# Fitting a helical minibinder to a J domain

The starting design was a 66-residue minibinder that laid two helices and their connecting loop against a J domain-containing protein from Desulfuromonadia. All structures and binding effects described here came from computer prediction, not from laboratory measurement.

Target sequence: MTWNELEKALAIFSLSGPITLGEIKVRHRALIKKYHPDAAAGGENDRIREVNAAFRVLVDYCREFRFSLTREEFLNQHPEERLRQQFADNVVWGKASE

Starting binder: SLSKAERIRIKNRQLREEYEEFINDDEDLSEEEKKIYIDSFNRDLADMMEEELEEAEEEEEEEEEN

In silico complex, binder last:
Amino acid sequence: MTWNELEKALAIFSLSGPITLGEIKVRHRALIKKYHPDAAAGGENDRIREVNAAFRVLVDYCREFRFSLTREEFLNQHPEERLRQQFADNVVWGKASE
Amino acid sequence: SLSKAERIRIKNRQLREEYEEFINDDEDLSEEEKKIYIDSFNRDLADMMEEELEEAEEEEEEEEEN
Repeated sequence: MTWNELEKALAIFSLSGPITLGEIKVRHRALIKKYHPDAAAGGENDRIREVNAAFRVLVDYCREFRFSLTREEFLNQHPEERLRQQFADNVVWGKASE
Repeated sequence: SLSKAERIRIKNRQLREEYEEFINDDEDLSEEEKKIYIDSFNRDLADMMEEELEEAEEEEEEEEEN
């Protein structure tokens, strides 16, 4: 997989910033509904093929993504847990302890 | 231990199965629309997979020549 392949797929899906695989699937379905793969008329087959190729690129990227499994990364994605740890040793409203 | 061709086939089968499940779970699509979307996706995926398999075979032949 190359950056050019990923960049093109992101542009086809109009995606930027952090996204989930679920959001990619929802967007794919919206694009397919827009272009209407009609077996009788053929629909917009070139556009649909382009969308399907981009979808495969995005899913492949997600499936090969390497997660950082460090405490720092976990806390970056869970601000509520970061706050809980800040108060864990102290008696606070609700008797939390650190 | 898996060949490149085997990894390509497994990857594409997983995507096909996942897509079928996702489309079949859509409450707004008619059964005819689901069939059309799935058949179209499977056709495109099969074409792309065959291209990947052909490229993988060419790469193996080039490595043997070097």

The target offered a helical face rich in positive charge. From the binder's first helix, Leu15, Tyr19 and Phe22 rested on a surface that included target Val59, Phe55, His28 and Arg29. In the loop, binder Asp26 paired with target Arg29 and Lys33. The second helix set Phe41 against target His28, Asn52 and Phe55, then ran acidic side chains past target Arg49 and Arg56.

Each round mutated the running best, which at the outset was this design.

## Charged positions along the helices

Relative to the running best, Glu18Asn was predicted to bind far worse. On the first helix, Glu18 had formed salt bridges with target Lys25 and Arg63. Asparagine is shorter and neutral, so it probably could not replace those attractions. The variant had no reliable placement on the target, leaving its own contacts unknown.

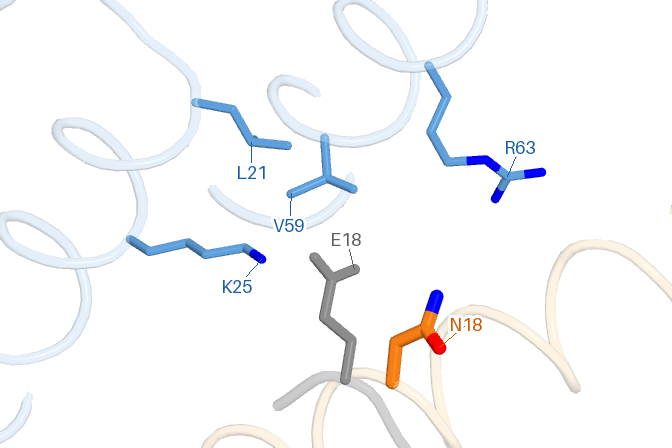
Glu18Asn near target Lys25, Val59 and Arg63, with the old side chain in gray, the new one in orange and target residues in blue. Dashes in these pictures mark polar contacts in a single prediction; some don't hold up in repeat predictions, and the text doesn't count them.

Our calculations indicated that Lys11Arg + Glu18Ile + Met48Leu strongly disfavored complex formation. Binder Lys11 had paired with target Asp60, and binder Met48 had lain against target Asn52, Ala53 and Arg56. No dependable complex emerged. Removing the charge at position 18 was again a plausible cause, though the other mutations may have contributed.

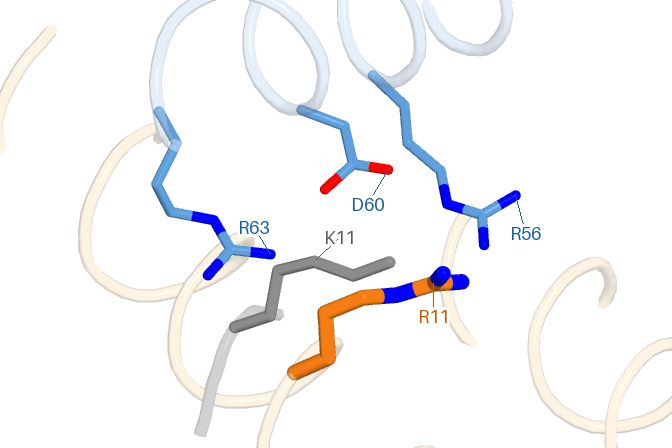
Lys11Arg beside target Arg56, Asp60 and Arg63.

Here's what Gln14Asp did to this binder: it left predicted affinity about unchanged. This first-helix position only grazed target Arg63, before and after. An acid near an arginine might look attractive, but no salt bridge formed, and the mutation was not kept.

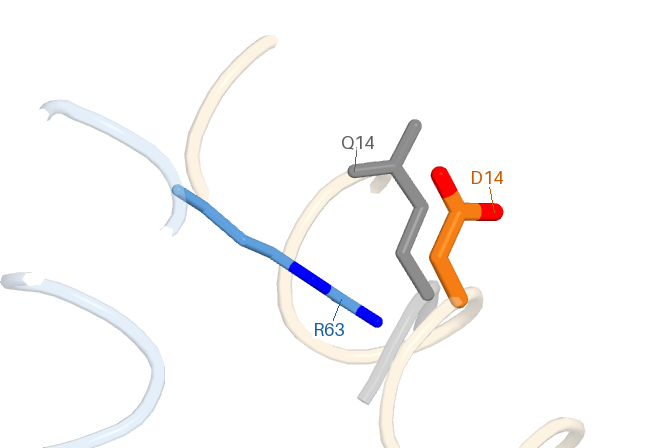
Gln14Asp beside target Arg63.

Checked in silico, Glu52Phe looked like a major downgrade. Glu52, on the second helix, had made a salt bridge with target Arg56. A phenyl ring can lie against arginine but offers no opposite charge, which may be why the variant found no convincing position.

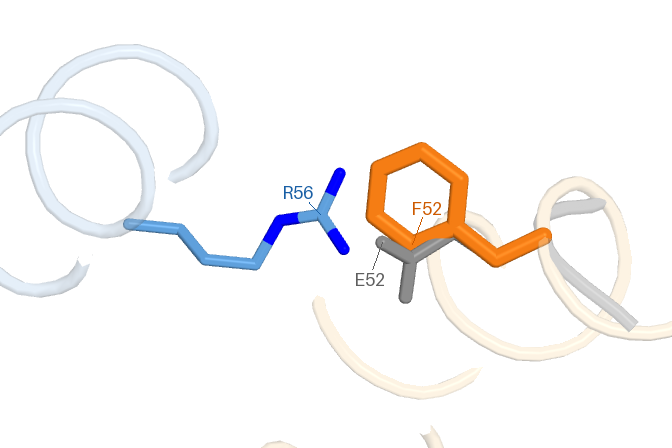
Glu52Phe beside target Arg56.

## The loop and the helix faces around it

Against the running best, Asn12Gln + Phe22Gln + Asp26Glu was expected to bind much more weakly. Binder Asn12 had only brushed target Arg56, whereas Phe22 had covered target Lys25, Val26 and Arg29, and Asp26 had tied the loop to target Arg29 and Lys33. Losing the ring or lengthening the acid could have hurt, but the modelled complex was too uncertain to say.

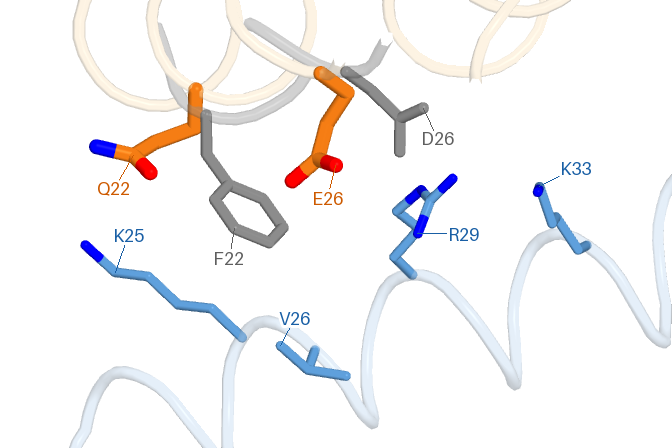
Phe22Gln and Asp26Glu with target Lys25, Val26, Arg29 and Lys33.

The calculations indicated that Tyr37Gln weighed heavily against complex formation. On the second helix, the tyrosine had leaned on target Ile32 and Lys33. Polar glutamine was presumably a poor partner for the isoleucine and the lysine's hydrocarbon stem, although no trustworthy structure was available to confirm it.

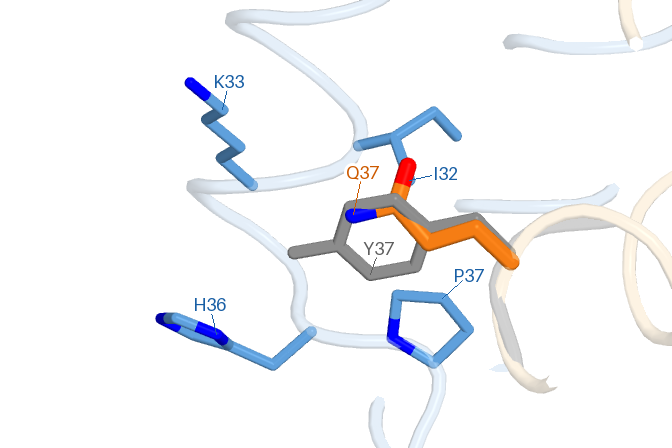
Tyr37Gln near target Ile32, Lys33 and His36.

Here's what Leu29Phe + Tyr37Ile + Met48Phe did: it raised predicted affinity, and the variant became the running best. In the loop, Leu29 had reached only target Lys33, while the larger Phe29 also covered target Arg29 and Ile32. Binder Ile37 stayed on target Ile32 and exchanged Lys33 for His36, so that site did not require a ring. Binder Phe48 kept target Ala53 and Arg56 but left Asn52.

Elsewhere, binder Tyr19 reached target Phe55, and binder Asp28 gained a salt bridge to target Lys33. A snugger fit around the loop could explain the gain, but no single mutation could be credited.

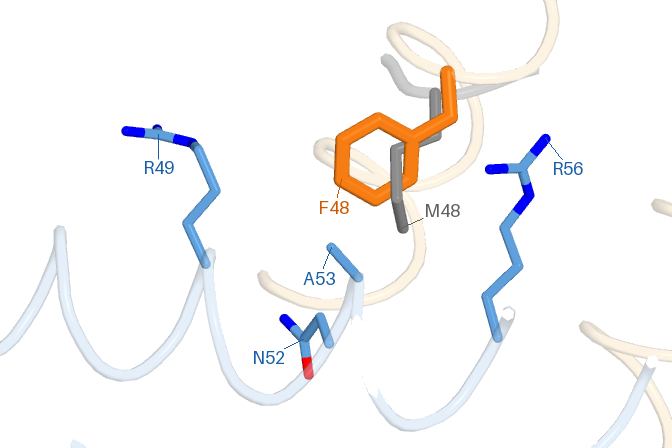
Met48Phe with target Arg49, Asn52, Ala53 and Arg56.

## The middle of the interface

Tested in silico, Tyr19Leu looked like a severe downgrade, with no settled binding arrangement. The first-helix tyrosine had nestled against target His28 and Phe55. Leucine is hydrophobic but differently shaped, which suggested that nonpolar character alone was not enough at this spot in this design.

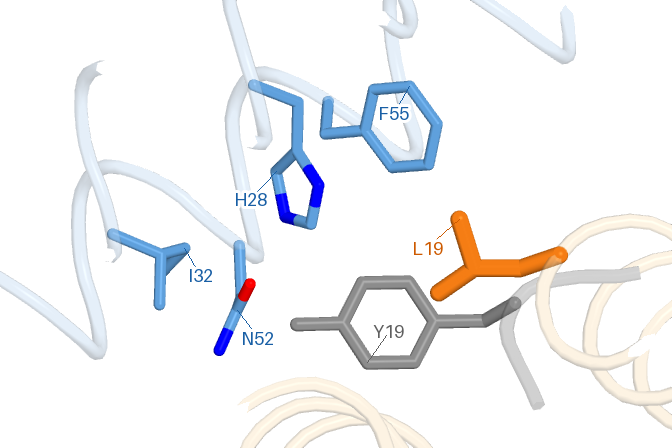
Tyr19Leu near target His28, Ile32, Asn52 and Phe55.

Relative to the running best, Asp26Trp + Phe41Ile + Glu52Arg was modelled as binding far worse. It removed the acids that had paired with target Arg29 and Arg56, along with the ring lying on target Asn52 and Phe55. The new binder Arg52 may also have repelled target Arg56. With no credible placement, these causes could not be separated.

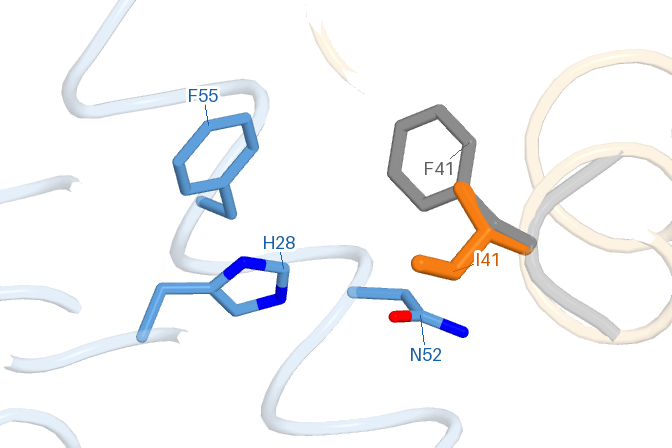
Phe41Ile with target His28, Asn52 and Phe55.

Our calculations indicated that Asp44Thr sharply disfavored the complex. From the second helix, Asp44 had combined a salt bridge to target Arg49 with a hydrogen bond to target Asn52. Threonine's contacts could not be established, but an uncharged side chain branching close to the backbone would probably struggle to do both jobs.

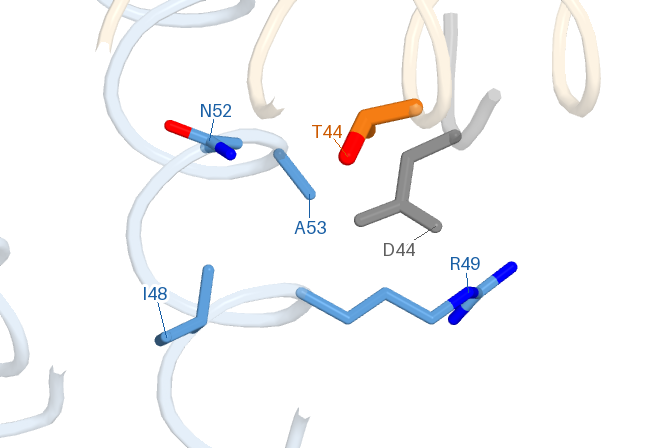
Asp44Thr near target Ile48, Arg49 and Asn52.

Here's what Glu18Lys + Phe22Tyr + Phe48Leu did: it greatly lowered predicted affinity and left the binder's position in doubt. Position 18 now carried a positive charge where glutamate had paired with target Lys25 and Arg63, making repulsion a likely contributor. Altering the rings that had rested on target Lys25 and Arg29, and on Ala53 and Arg56, may have added to the cost.

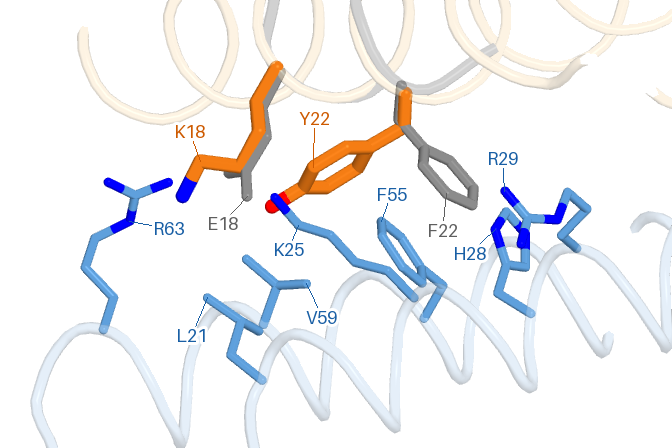
Phe22Tyr and Glu18Lys near target Lys25, His28, Arg29 and Arg63.

Checked in silico, Asn12Ser + Phe22Asp + Ser40Gln + Leu45Ile looked like an upgrade, and all four were carried forward. Where Phe22 had lain against target Lys25 and Arg29, Asp22 formed a salt bridge with that lysine. Binder Gln40 reached target Ile48, which the shorter serine had only skimmed. Binder Ile45 kept leucine's contact with target Arg56, and Ser12 had no lasting partner.

Binder Ile23 also met target Arg29, while binder Phe29 and Ile37 let go of target Ile32 and His36, respectively. Charge pairing and longer reach may have outweighed those losses, though neither was tested alone.

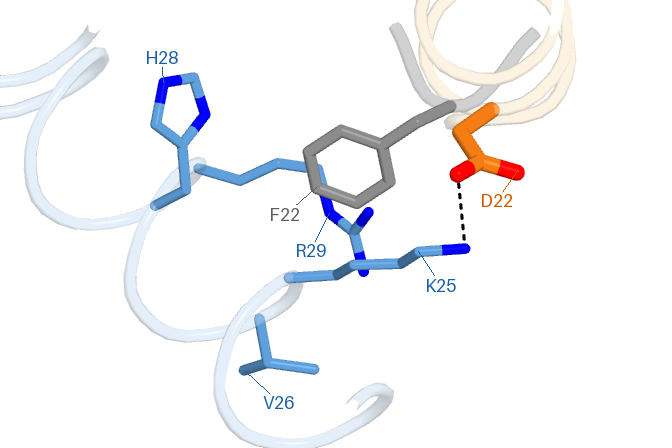
Phe22Asp with target Lys25, Val26, His28 and Arg29.

Compared with the new running best, Tyr19Lys was predicted to bind far worse. The ring that had touched target His28 and Phe55 gave way to a flexible, positive chain, and no clear binding arrangement resulted. That charge was plausibly unwelcome beside aromatic residues on an already basic face.

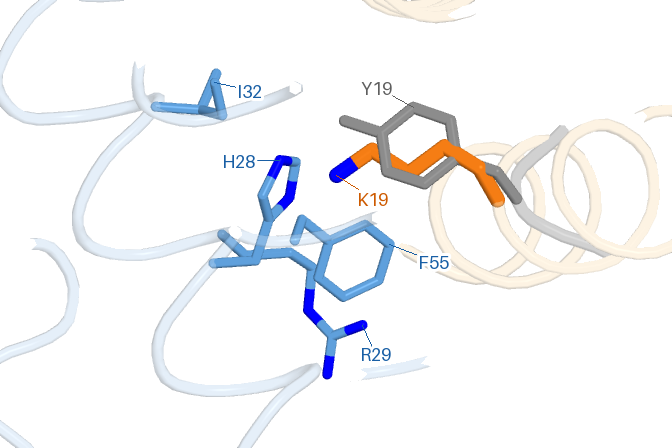
Tyr19Lys near target His28, Arg29, Ile32 and Phe55.

## The second helix and the neighboring loops

Our calculations indicated that Ile36Asn favored complex formation, and it joined the running best. Early in the second helix, Ile36 had made only glancing contact with target Ala39. Asparagine hydrogen-bonded to the backbone of target Ala39 and Ala40 and rested against Gly42. An amide can satisfy exposed backbone groups as a hydrocarbon cannot, which probably explained the gain, even though binder Asp44 now sat near the like-charged target Glu44.

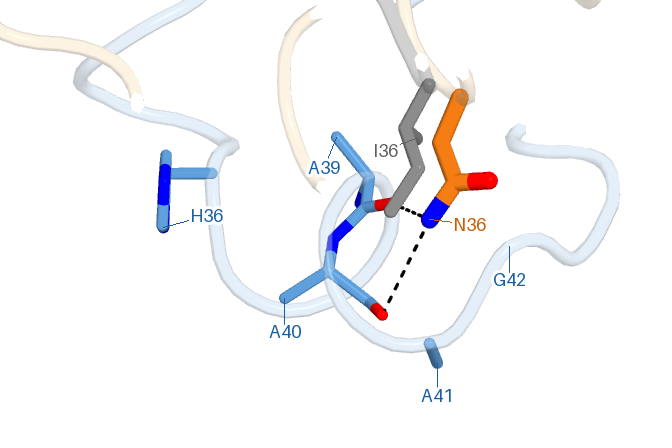
Ile36Asn beside target His36, Ala39, Ala40 and Gly42.

Here's what Asp28Gln did: it kept predicted affinity roughly level, and it was not adopted. The loop aspartate's salt bridge to target Lys33 gave way to faint contact with target Arg29 and Lys33, and binder Asp26 lost its bridge to that lysine too. Either these pairings contributed little, or their loss was offset as binder Asp44 and target Glu44 moved apart.

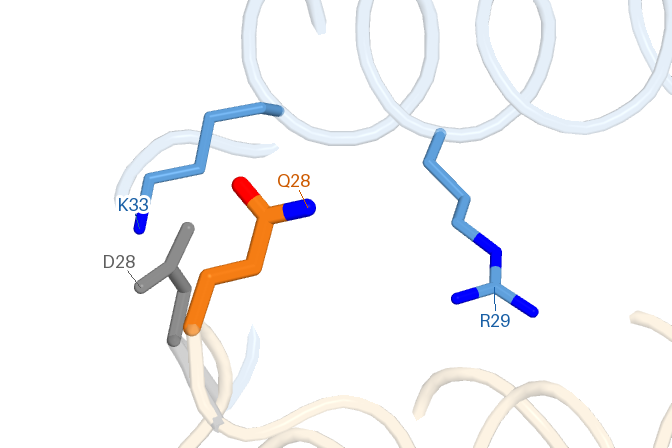
Asp28Gln beside target Arg29 and Lys33.

In silico, Glu33Val + Phe48Met + Met49Asp looked like a downgrade. Binder Glu33 had hydrogen-bonded to target His36, whereas valine touched target Asp38. Methionine at 48 kept target Ala53 and Arg56 but lacked the ring's contact with Arg49. Binder position 49, previously without a regular partner, gained a salt bridge to target Arg56, and binder Ile37 regained target His36.

However, binder Lys11 lost its bridge to target Asp60, and binder Asn36 lost its backbone hydrogen bonds. The new contacts apparently did not cover the combined cost.

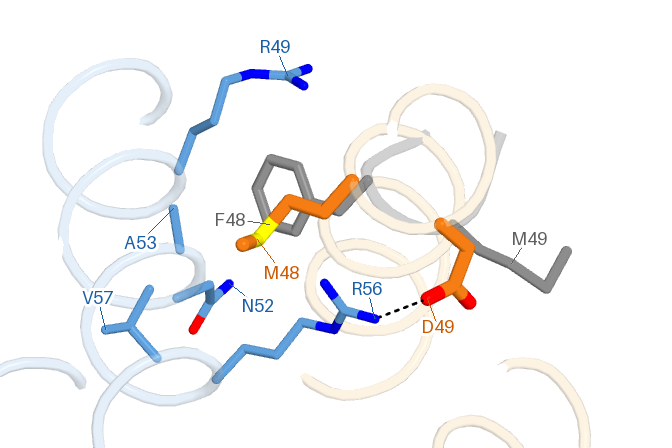
Phe48Met and Met49Asp near target Arg49, Ala53 and Arg56.

Relative to the running best, Glu32Tyr + Glu33Tyr + Gln40Tyr was expected to bind far worse. Binder Glu32 had hardly met target Ala40, but Glu33 had hydrogen-bonded to target His36, and Gln40 to the backbone of target Asn45. Bulky rings may have disrupted those bonds or crowded this edge, though the variant could not be positioned well enough to tell.

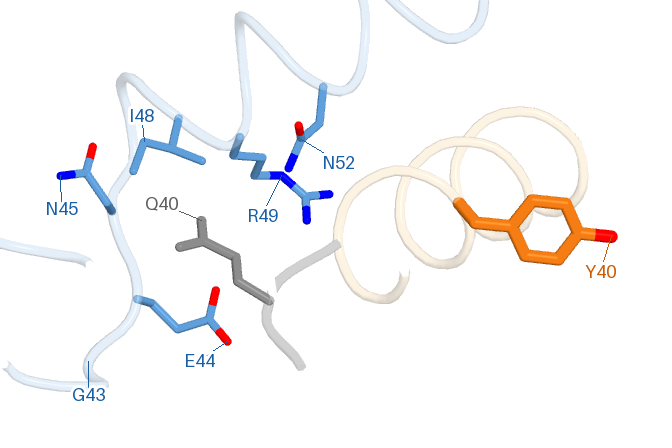
Gln40Tyr near target Glu44, Asn45, Ile48 and Arg49.

## Around the target's His28 and Arg29

The calculations indicated that Asp22Phe + Phe29Leu + Ile37Met strongly disfavored binding, with no reliable complex. Restoring the original residues at 22 and 29 removed the acid paired with target Lys25 and the ring then covering target Ile32, Lys33 and His36. Flexible methionine also replaced the isoleucine resting on target Ile32. The result was consistent with the earlier replacements being useful, without showing which mattered most.

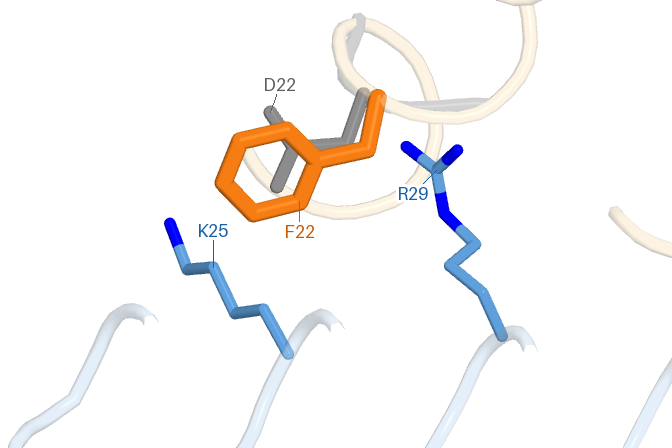
Asp22Phe beside target Lys25 and Arg29.

Here's what Gln14Ile + Tyr19Thr + Asp47Glu did: it raised predicted affinity and became the running best. Binder Ile14 grazed target Arg63, where glutamine had no persistent contact. Binder Thr19 only skimmed target His28 and Phe55, whereas tyrosine had sat against that histidine, and binder Glu47 preserved the salt bridge to target Arg49.

Binder Phe29 regained target Arg29, but binder Asn36 lost its backbone hydrogen bonds and binder Arg43 its bridge to target Glu44. These contacts did not explain the improvement. They did show that, in this combination, position 19 could do without a ring.

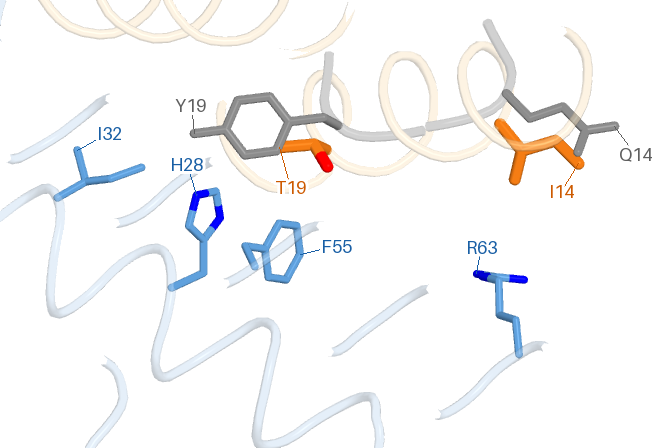
Tyr19Thr and Gln14Ile with target His28, Ile32, Phe55 and Arg63.

## The whole interface

That variant was the overall best, with a confidently modelled interface and far better predicted binding than the starting design. It carried Asn12Ser + Gln14Ile + Tyr19Thr + Phe22Asp + Leu29Phe + Ile36Asn + Tyr37Ile + Ser40Gln + Leu45Ile + Asp47Glu + Met48Phe.

Final binder: SLSKAERIRIKSRILREETEEDINDDEDFSEEEKKNIIDQFNRDIAEFMEEELEEAEEEEEEEEEN

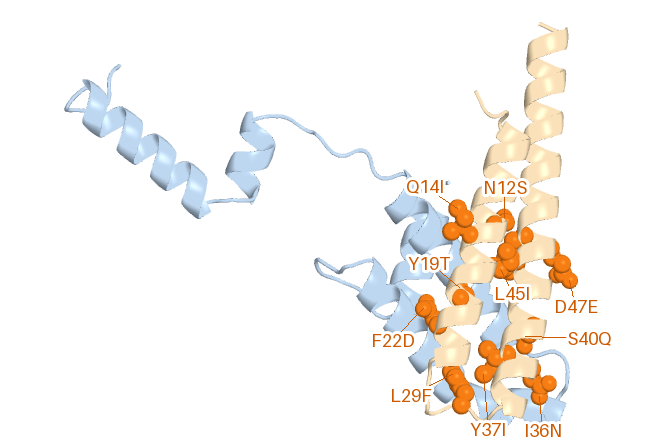
The final complex, with the target in pale blue, the binder in pale orange and side chains that differ from the start as orange spheres.

The predictions favored acids placed to meet this target's lysines and arginines. Single mutations made the clearest case for binder Glu18 at target Lys25 and Arg63, binder Asp44 at target Arg49 and Asn52, and binder Glu52 at target Arg56. Binder Asp26 and Glu47 extended that pattern, and binder Lys11 complemented target Asp60. Not every salt bridge was needed, as binder Asp28 proved replaceable in the calculations.

Among those charges, the favored designs supplied nonpolar surface: binder Leu15 and Phe41 at target Phe55, binder Phe29 and Ile37 at target Ile32, and binder Ile45 and Phe48 along target Arg56. Support for these came mostly from contacts and grouped mutations. Near the target's loop, the predictions favored amides at binder positions 36 and 40, although only Asn36 was tested alone and its hydrogen bonds did not persist.

The predictions argued against removing the acids at binder positions 18, 44 and 52, putting glutamine at 37, or loading 32, 33 and 40 with tyrosines together. Position 19 called for particular care: leucine and lysine were each strongly disfavored, while tyrosine, or threonine with its accompanying mutations, suited the modelled interface.